User: A tyrosine sits at one end of a largely helical site on an anaphase-promoting complex subunit 5 domain-containing protein from unclassified Cyanobacteriota. How does a 71-residue minibinder meet that site?

Target, possibly a single domain: MGKFQTANDCLQQSLSTARRIGYRKTEATALSYAALTHQFIGNQQIAIENLRECLVIATEIQDYNIEYLALDCLGCIYTSQGNYHLAIECIRQSLEVTRQNNLLQKEFYILGNLGATYVRIKDYDSATNTLKQML

Starting binder: MDKKLKVLADILDVVRAAYNEFEKSGLADSDDGLEVIKEEIKKYIKKIIKELEEKDEDDDDLIELLRDILN

Reply: The structures and binding effects here are all computed, not measured, and may be mistaken. The tyrosine is the target's Tyr124; every residue numbered above 100 belongs to the target. The binder's first helix runs from there across Gly115 and Leu131 to Phe108. Its second helix meets Leu135, and its third meets Thr128 and Lys132. This design is the first reference, the best so far, on which each variant is built and against which it is judged.

User: What does Asp2 to Ile do, in the binder's opening loop?

Reply: Predicted binding is reduced. Asp2 hydrogen-bonds to the target's Tyr124, whereas isoleucine has no polar side-chain group and finds no lasting contact. Contacts also shift farther along, with Leu12 leaving Val119 and Lys38 reaching Phe108, so the lost bond may not be the cause.

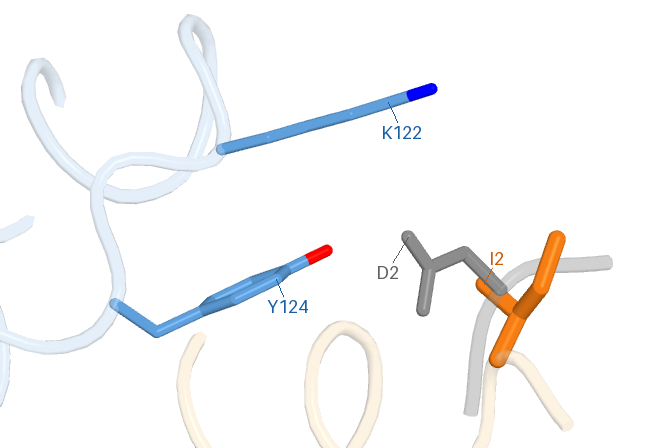
Asp2 to Ile near Lys122 and Tyr124, with the old side chain gray, the new one orange and target residues blue. These views use one predicted model apiece and draw its polar contacts as dashes; the description keeps to bonds found in a majority of the models.

User: And Met1 to Ser, next door?

Reply: This is a poorer predicted binder. Met1 has no stable contact, while Ser1 adds a hydrogen bond from its backbone to Tyr124. Leu12 again slips off Val119, but the contacts offer no clear explanation.

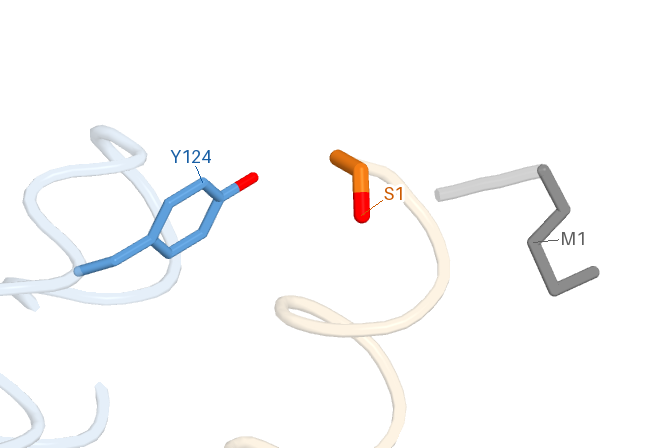
Met1 to Ser near Tyr124, with the old binder laid onto the new pose.

User: What about Leu5 to Glu, Lys42 to Arg and Asp68 to Ile together?

Reply: Predicted affinity is higher, and this variant becomes the reference. In the first helix, Leu5 rests on Val119, whereas Glu5 forms a salt bridge with the target's Lys122 and lies against Tyr124. In the second, Lys42 only leans on Leu135, while Arg42 hydrogen-bonds to its backbone. In the third, Ile68 gives up the aspartate's salt bridge with Lys132 for packing on Thr128. Each is chemically plausible, but none can be credited alone.

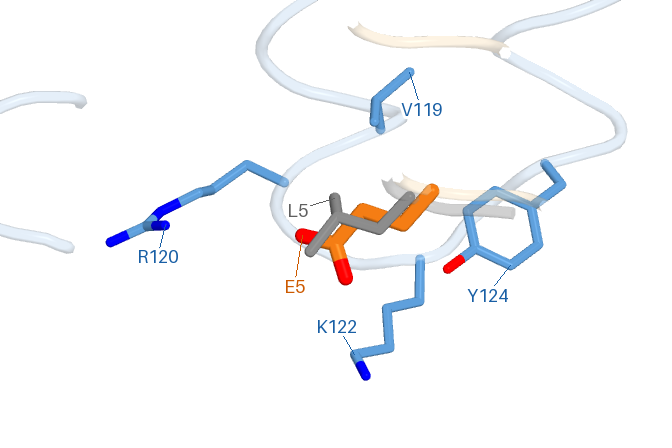
Leu5 to Glu beside Val119, Arg120, Lys122 and Tyr124.

User: How does Ala28 to Leu fare, in the loop after the first helix?

Reply: It is predicted to stabilize the complex and is carried forward. Ala28 makes no persistent contact, but the backbone of Leu28 hydrogen-bonds to the target's Gln105. Ile37 also reaches Phe108, and Leu12 shifts from Val119 toward Gly112. Since the new bond uses the backbone, leucine may act by settling the loop.

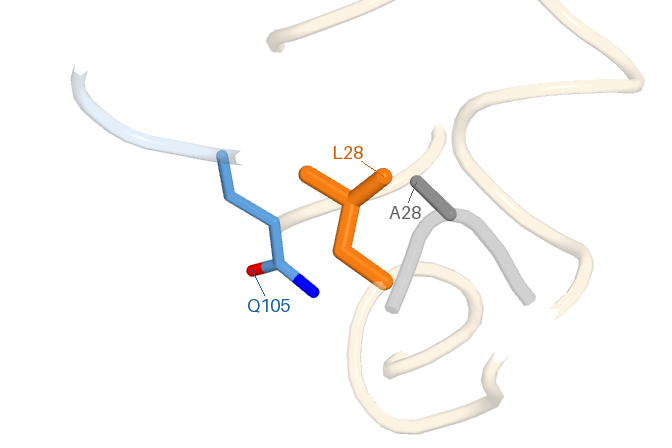
Ala28 to Leu beside Gln105.

User: What happens with Leu12 to Trp and Arg42 to Leu?

Reply: Predicted binding is greatly reduced. Leu12, midway along the first helix, fits against the target's Gly112, Gly115, Ala116 and Leu131, where glycines leave room for a binder side chain. Tryptophan spreads to Leu111, Thr130 and Met134, while Ile11 loses Leu131 and Val15 loses Phe108, suggesting that its bulk displaces its neighbors. Leu42 also cannot make arginine's hydrogen bond to Leu135, so either substitution could be responsible.

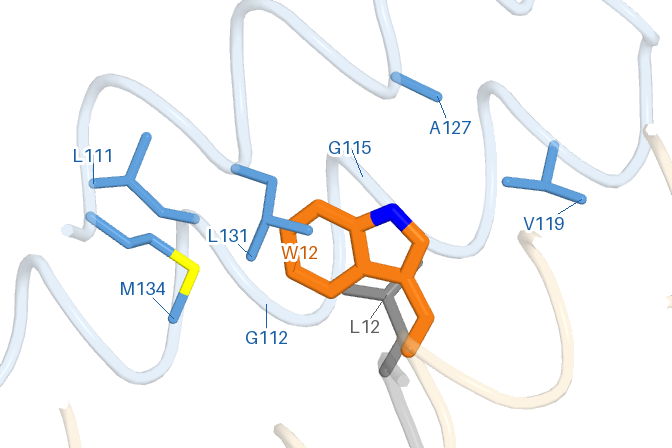
Leu12 to Trp among Leu111, Gly112, Gly115, Val119, Ala127, Leu131 and Met134.

User: And Leu12 to Phe alone?

Reply: Predicted affinity is about the same, so the reference keeps leucine. Phenylalanine retains leucine's partners and extends to Val119 and Ala127. The hollow apparently accommodates a single ring without rewarding the extra contact.

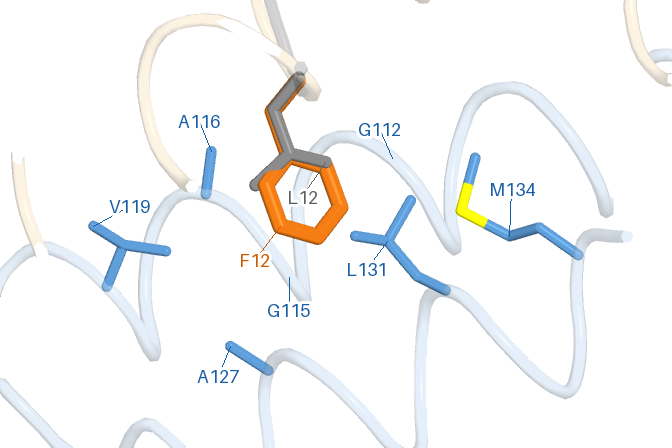
Leu12 to Phe among Gly112, Gly115, Ala116, Val119, Ala127, Leu131 and Met134.

User: What comes of Leu12 to Met, Leu28 to Ala and Ile45 to Thr?

Reply: The result is a much poorer predicted binder. Met12 touches the same target residues as leucine. Restoring Ala28 removes the loop's hydrogen bond to Gln105, and Thr45, in the second helix, loses isoleucine's faint contact with Leu135. The reversion undoes an earlier gain, but this variant cannot apportion the loss.

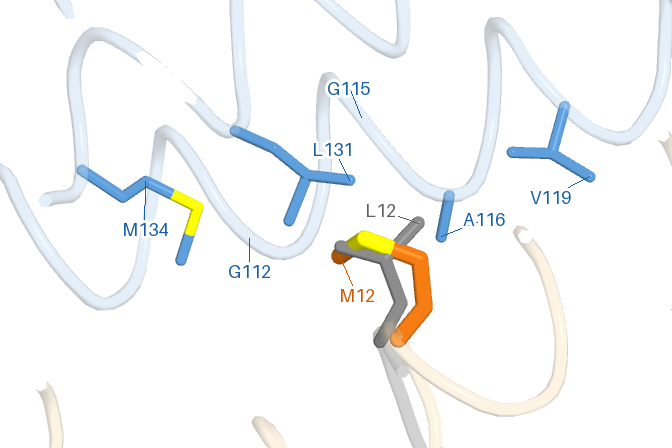
Leu12 to Met among Gly112, Gly115, Ala116, Val119, Leu131 and Met134.

User: How about Glu5 to Pro with Arg16 to Lys, both in the first helix?

Reply: The pair is predicted to destabilize the complex. Pro5 still touches Tyr124 but loses glutamate's salt bridge with Lys122 and its contact with Val119, and Asp2 lets go of Tyr124. Proline lacks both the charge and a backbone amide hydrogen, which could unsettle this end of the binder. Position 16 only grazes Asn113 before and after, with lysine also brushing Tyr109.

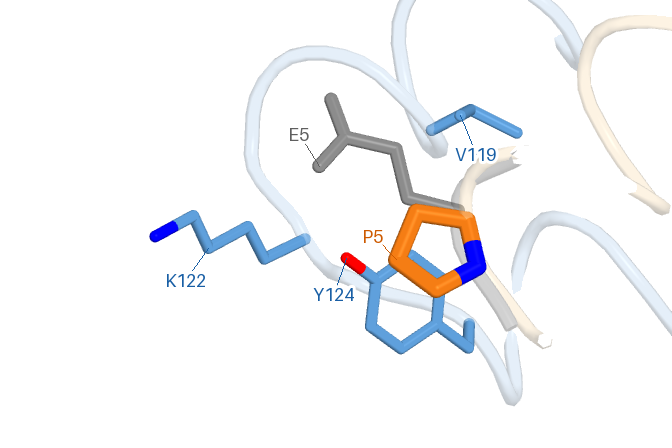
Glu5 to Pro beside Val119, Lys122 and Tyr124.

User: What does Leu12 to Met do by itself?

Reply: Predicted affinity is far lower, so this substitution alone suffices for a large loss. Methionine keeps leucine's partners, although Asp2 stops packing on Tyr124 and Tyr19 loses a hydrogen bond to the backbone of Gln105. The local contacts do not explain it. Perhaps a flexible, unbranched chain seats the helix less firmly than leucine or phenylalanine.

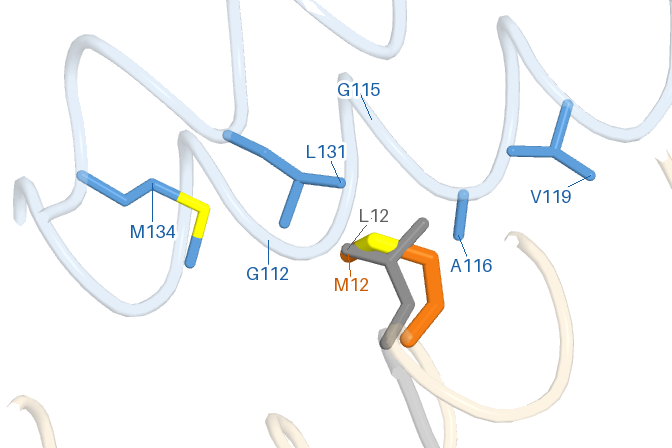
Leu12 to Met with Gly112, Gly115, Ala116, Val119, Leu131 and Met134 around it.

User: And Glu5 to Ala with Glu23 to Met?

Reply: Predicted binding is reduced. Ala5 keeps Tyr124 but loses Val119 and the salt bridge with Lys122. At the helix's other end, Glu23 lightly touches the target's Lys106, whereas Met23 lies against Gln105, and Leu28 loses its bond to that glutamine. Both substitutions remove a negative charge near a target lysine, and either may matter.

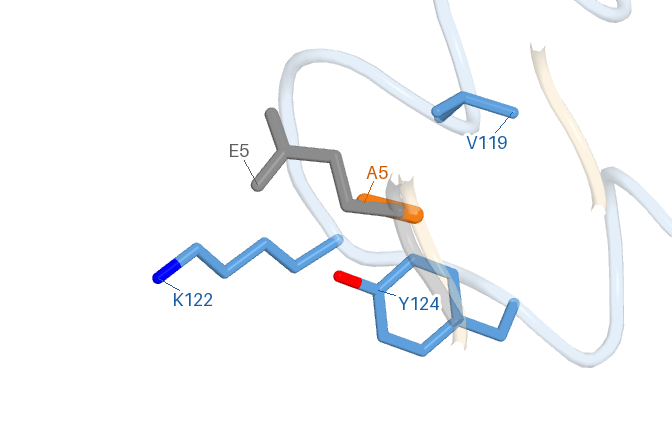
Glu5 to Ala beside Val119, Lys122 and Tyr124.

User: What about Arg16 to Lys alone?

Reply: Predicted binding is essentially unchanged, and arginine stays. Both side chains are long and positive, and both merely skim Asn113. This points to Pro5 as the likelier cause of the loss when the two were paired.

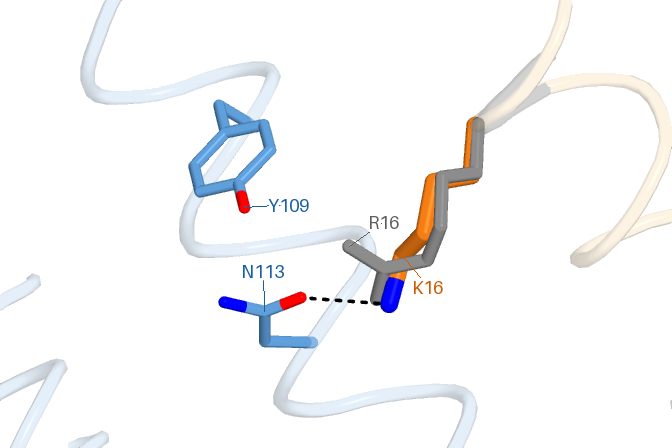
Arg16 to Lys near Tyr109 and Asn113.

User: How do Ala9 to Arg, Arg16 to Gln and Leu34 to Ala work out?

Reply: They give a poorer predicted binder. Ala9, in the first helix, just brushes Val119, while Arg9 brings a positive charge close to the target's Arg120. Gln16 turns a glancing contact with Asn113 into a hydrogen bond. In the second helix, Ala34 loses leucine's packing on Phe108, and Ile37 leaves that ring too. Repulsion, lost packing or both may outweigh the new bond.

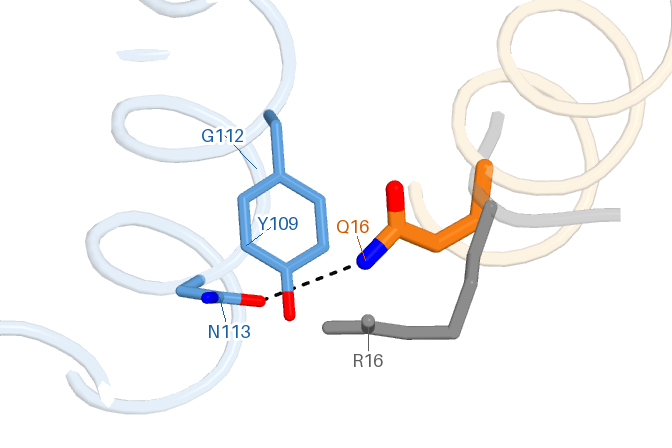
Arg16 to Gln near Tyr109, Gly112 and Asn113.

User: What of Ala18 to Glu with Ile41 to Thr?

Reply: Predicted binding is improved, making this the reference. Position 18, in the first helix, has no steady target contact with either residue. Thr41, in the second, lies against Leu135 as isoleucine does, and Arg16 now rests on Gly112. Threonine keeps the branched shape while adding polarity, but the contacts reveal neither why the pair helps nor which substitution matters.

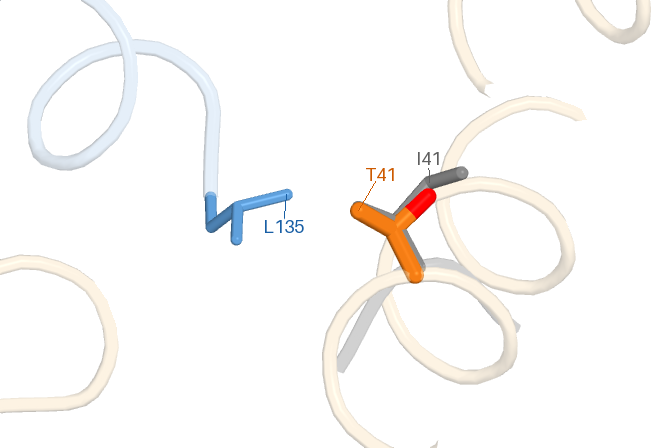
Ile41 to Thr beside Leu135.

User: And Ala9 to Thr, Arg16 to Lys and Ser30 to Gln?

Reply: Predicted affinity hardly moves, so the reference stands. The uncharged Thr9 grazes Val119 as alanine does, and loop position 30 stays out of contact. Lys16 exchanges arginine's contact with Gly112 and hydrogen bond to Asn113 for packing on Tyr109. Small gains and losses along the first helix may balance.

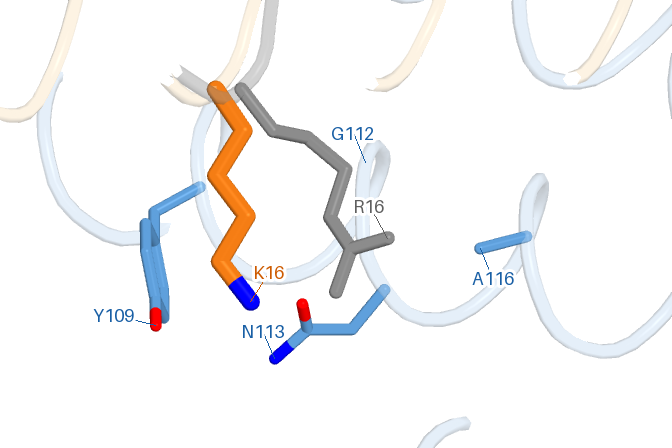
Arg16 to Lys near Tyr109, Gly112, Asn113 and Ala116.

User: What follows from Tyr19 to Ser with Lys38 to Trp?

Reply: This is a far poorer predicted binder. In the reference, Tyr19 in the first helix lies against the target's Gln105, Phe108 and Tyr109 and hydrogen-bonds to the backbone of Gln105. Lys38, in the second, spans Phe108 and Leu135. The variant cannot be placed reliably on the target, so its contacts are unknown. Losing a ring, crowding the site with tryptophan or both could be responsible.

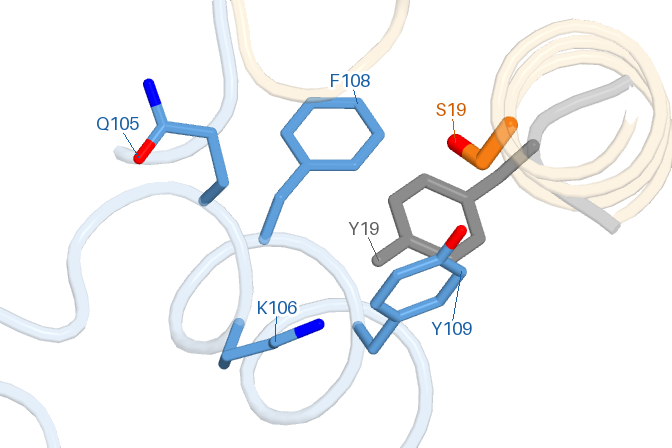
Tyr19 to Ser near Gln105, Lys106, Phe108 and Tyr109.

User: What about Asp2 to Gly, Glu40 to Arg and Leu66 to Ala?

Reply: Predicted binding is about unchanged, and none is kept. Positions 40 and 66, in the second and third helices, make no lasting target contact either way. Gly2 loses aspartate's packing and hydrogen bond with Tyr124, but Glu5 now bonds to that tyrosine, perhaps compensating. Asp2 thus seems dispensable here, despite the earlier result with isoleucine.

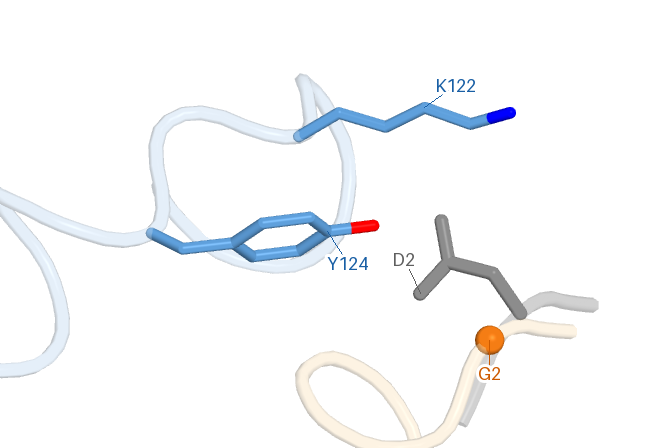
Asp2 to Gly near Lys122 and Tyr124.

User: How does Tyr19 to Pro fare?

Reply: It is predicted to destabilize the complex. Proline keeps none of tyrosine's contacts with Gln105, Phe108 and Tyr109. Glu23 also loses a salt bridge with Lys106, Leu28 its bond to Gln105, and Arg42 its packing on Leu135. The ring probably anchors this end, although proline may also distort the helix.

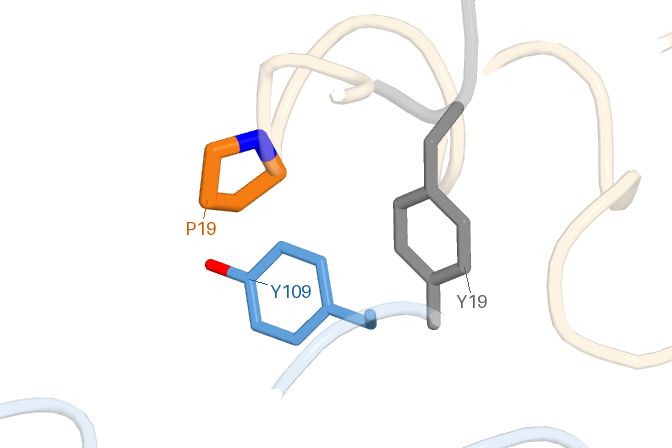
Tyr19 to Pro near Tyr109, with the old binder laid onto the new pose.

User: And Arg16 to Lys alone, on the present reference?

Reply: Predicted affinity stays much the same. Arginine rests on Gly112 and hydrogen-bonds to Asn113, while lysine only brushes Tyr109 and Asn113. That bond appears to contribute little.

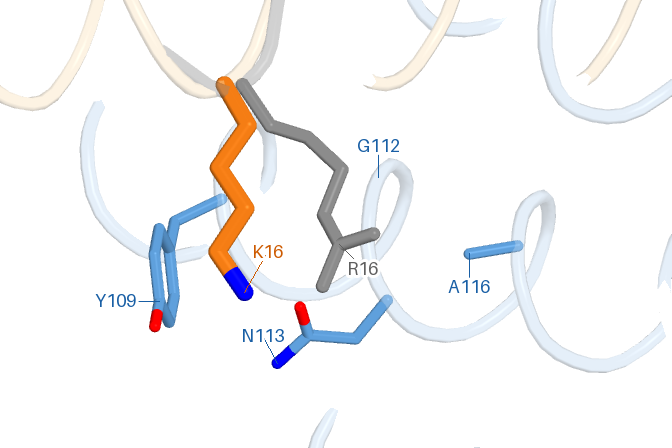
Arg16 to Lys beside Tyr109, Gly112, Asn113 and Ala116.

User: Which design is best overall, and what does this target want?

Reply: The best carries Leu5 to Glu, Ala18 to Glu, Ala28 to Leu, Ile41 to Thr, Lys42 to Arg and Asp68 to Ile. It is a far better predicted binder than the start, with a confidently modelled interface.

Final binder: MDKKEKVLADILDVVRAEYNEFEKSGLLDSDDGLEVIKEETRKYIKKIIKELEEKDEDDDDLIELLRIILN

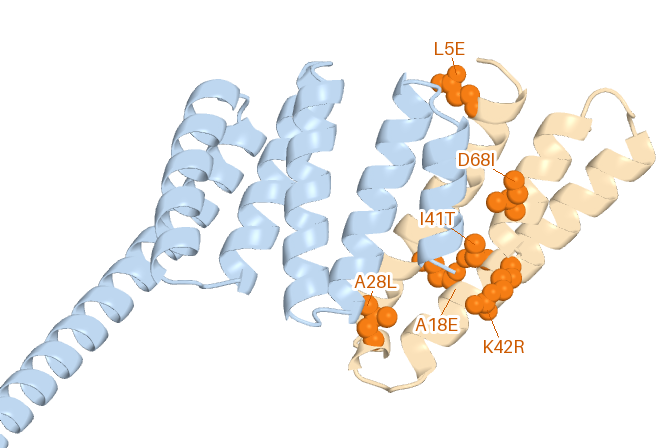
The whole final complex, with the target pale blue, the binder pale orange and side chains that differ from the start as orange spheres.

The predictions favor a first helix with leucine or phenylalanine at position 12, over the target's Gly115 and Leu131, and tyrosine at 19, against Gln105, Phe108 and Tyr109. They favor leucine at 28, whose backbone bonds to Gln105. Position 16 accepts arginine or lysine.

With evidence only from combined substitutions, they favor glutamates at 5 and 23, near the target's Lys122 and Lys106, and Leu34 and Lys38 around Phe108. The same caution covers Thr41 and Arg42 at Leu135, Ile68 on Thr128, and Glu18 away from the interface.

The predictions disfavor methionine at 12, proline at 19, isoleucine at 2 and serine at 1. Less certainly, they argue against tryptophan at 12 or 38, serine at 19, proline at 5 and a positive charge at 9, beside the target's Arg120.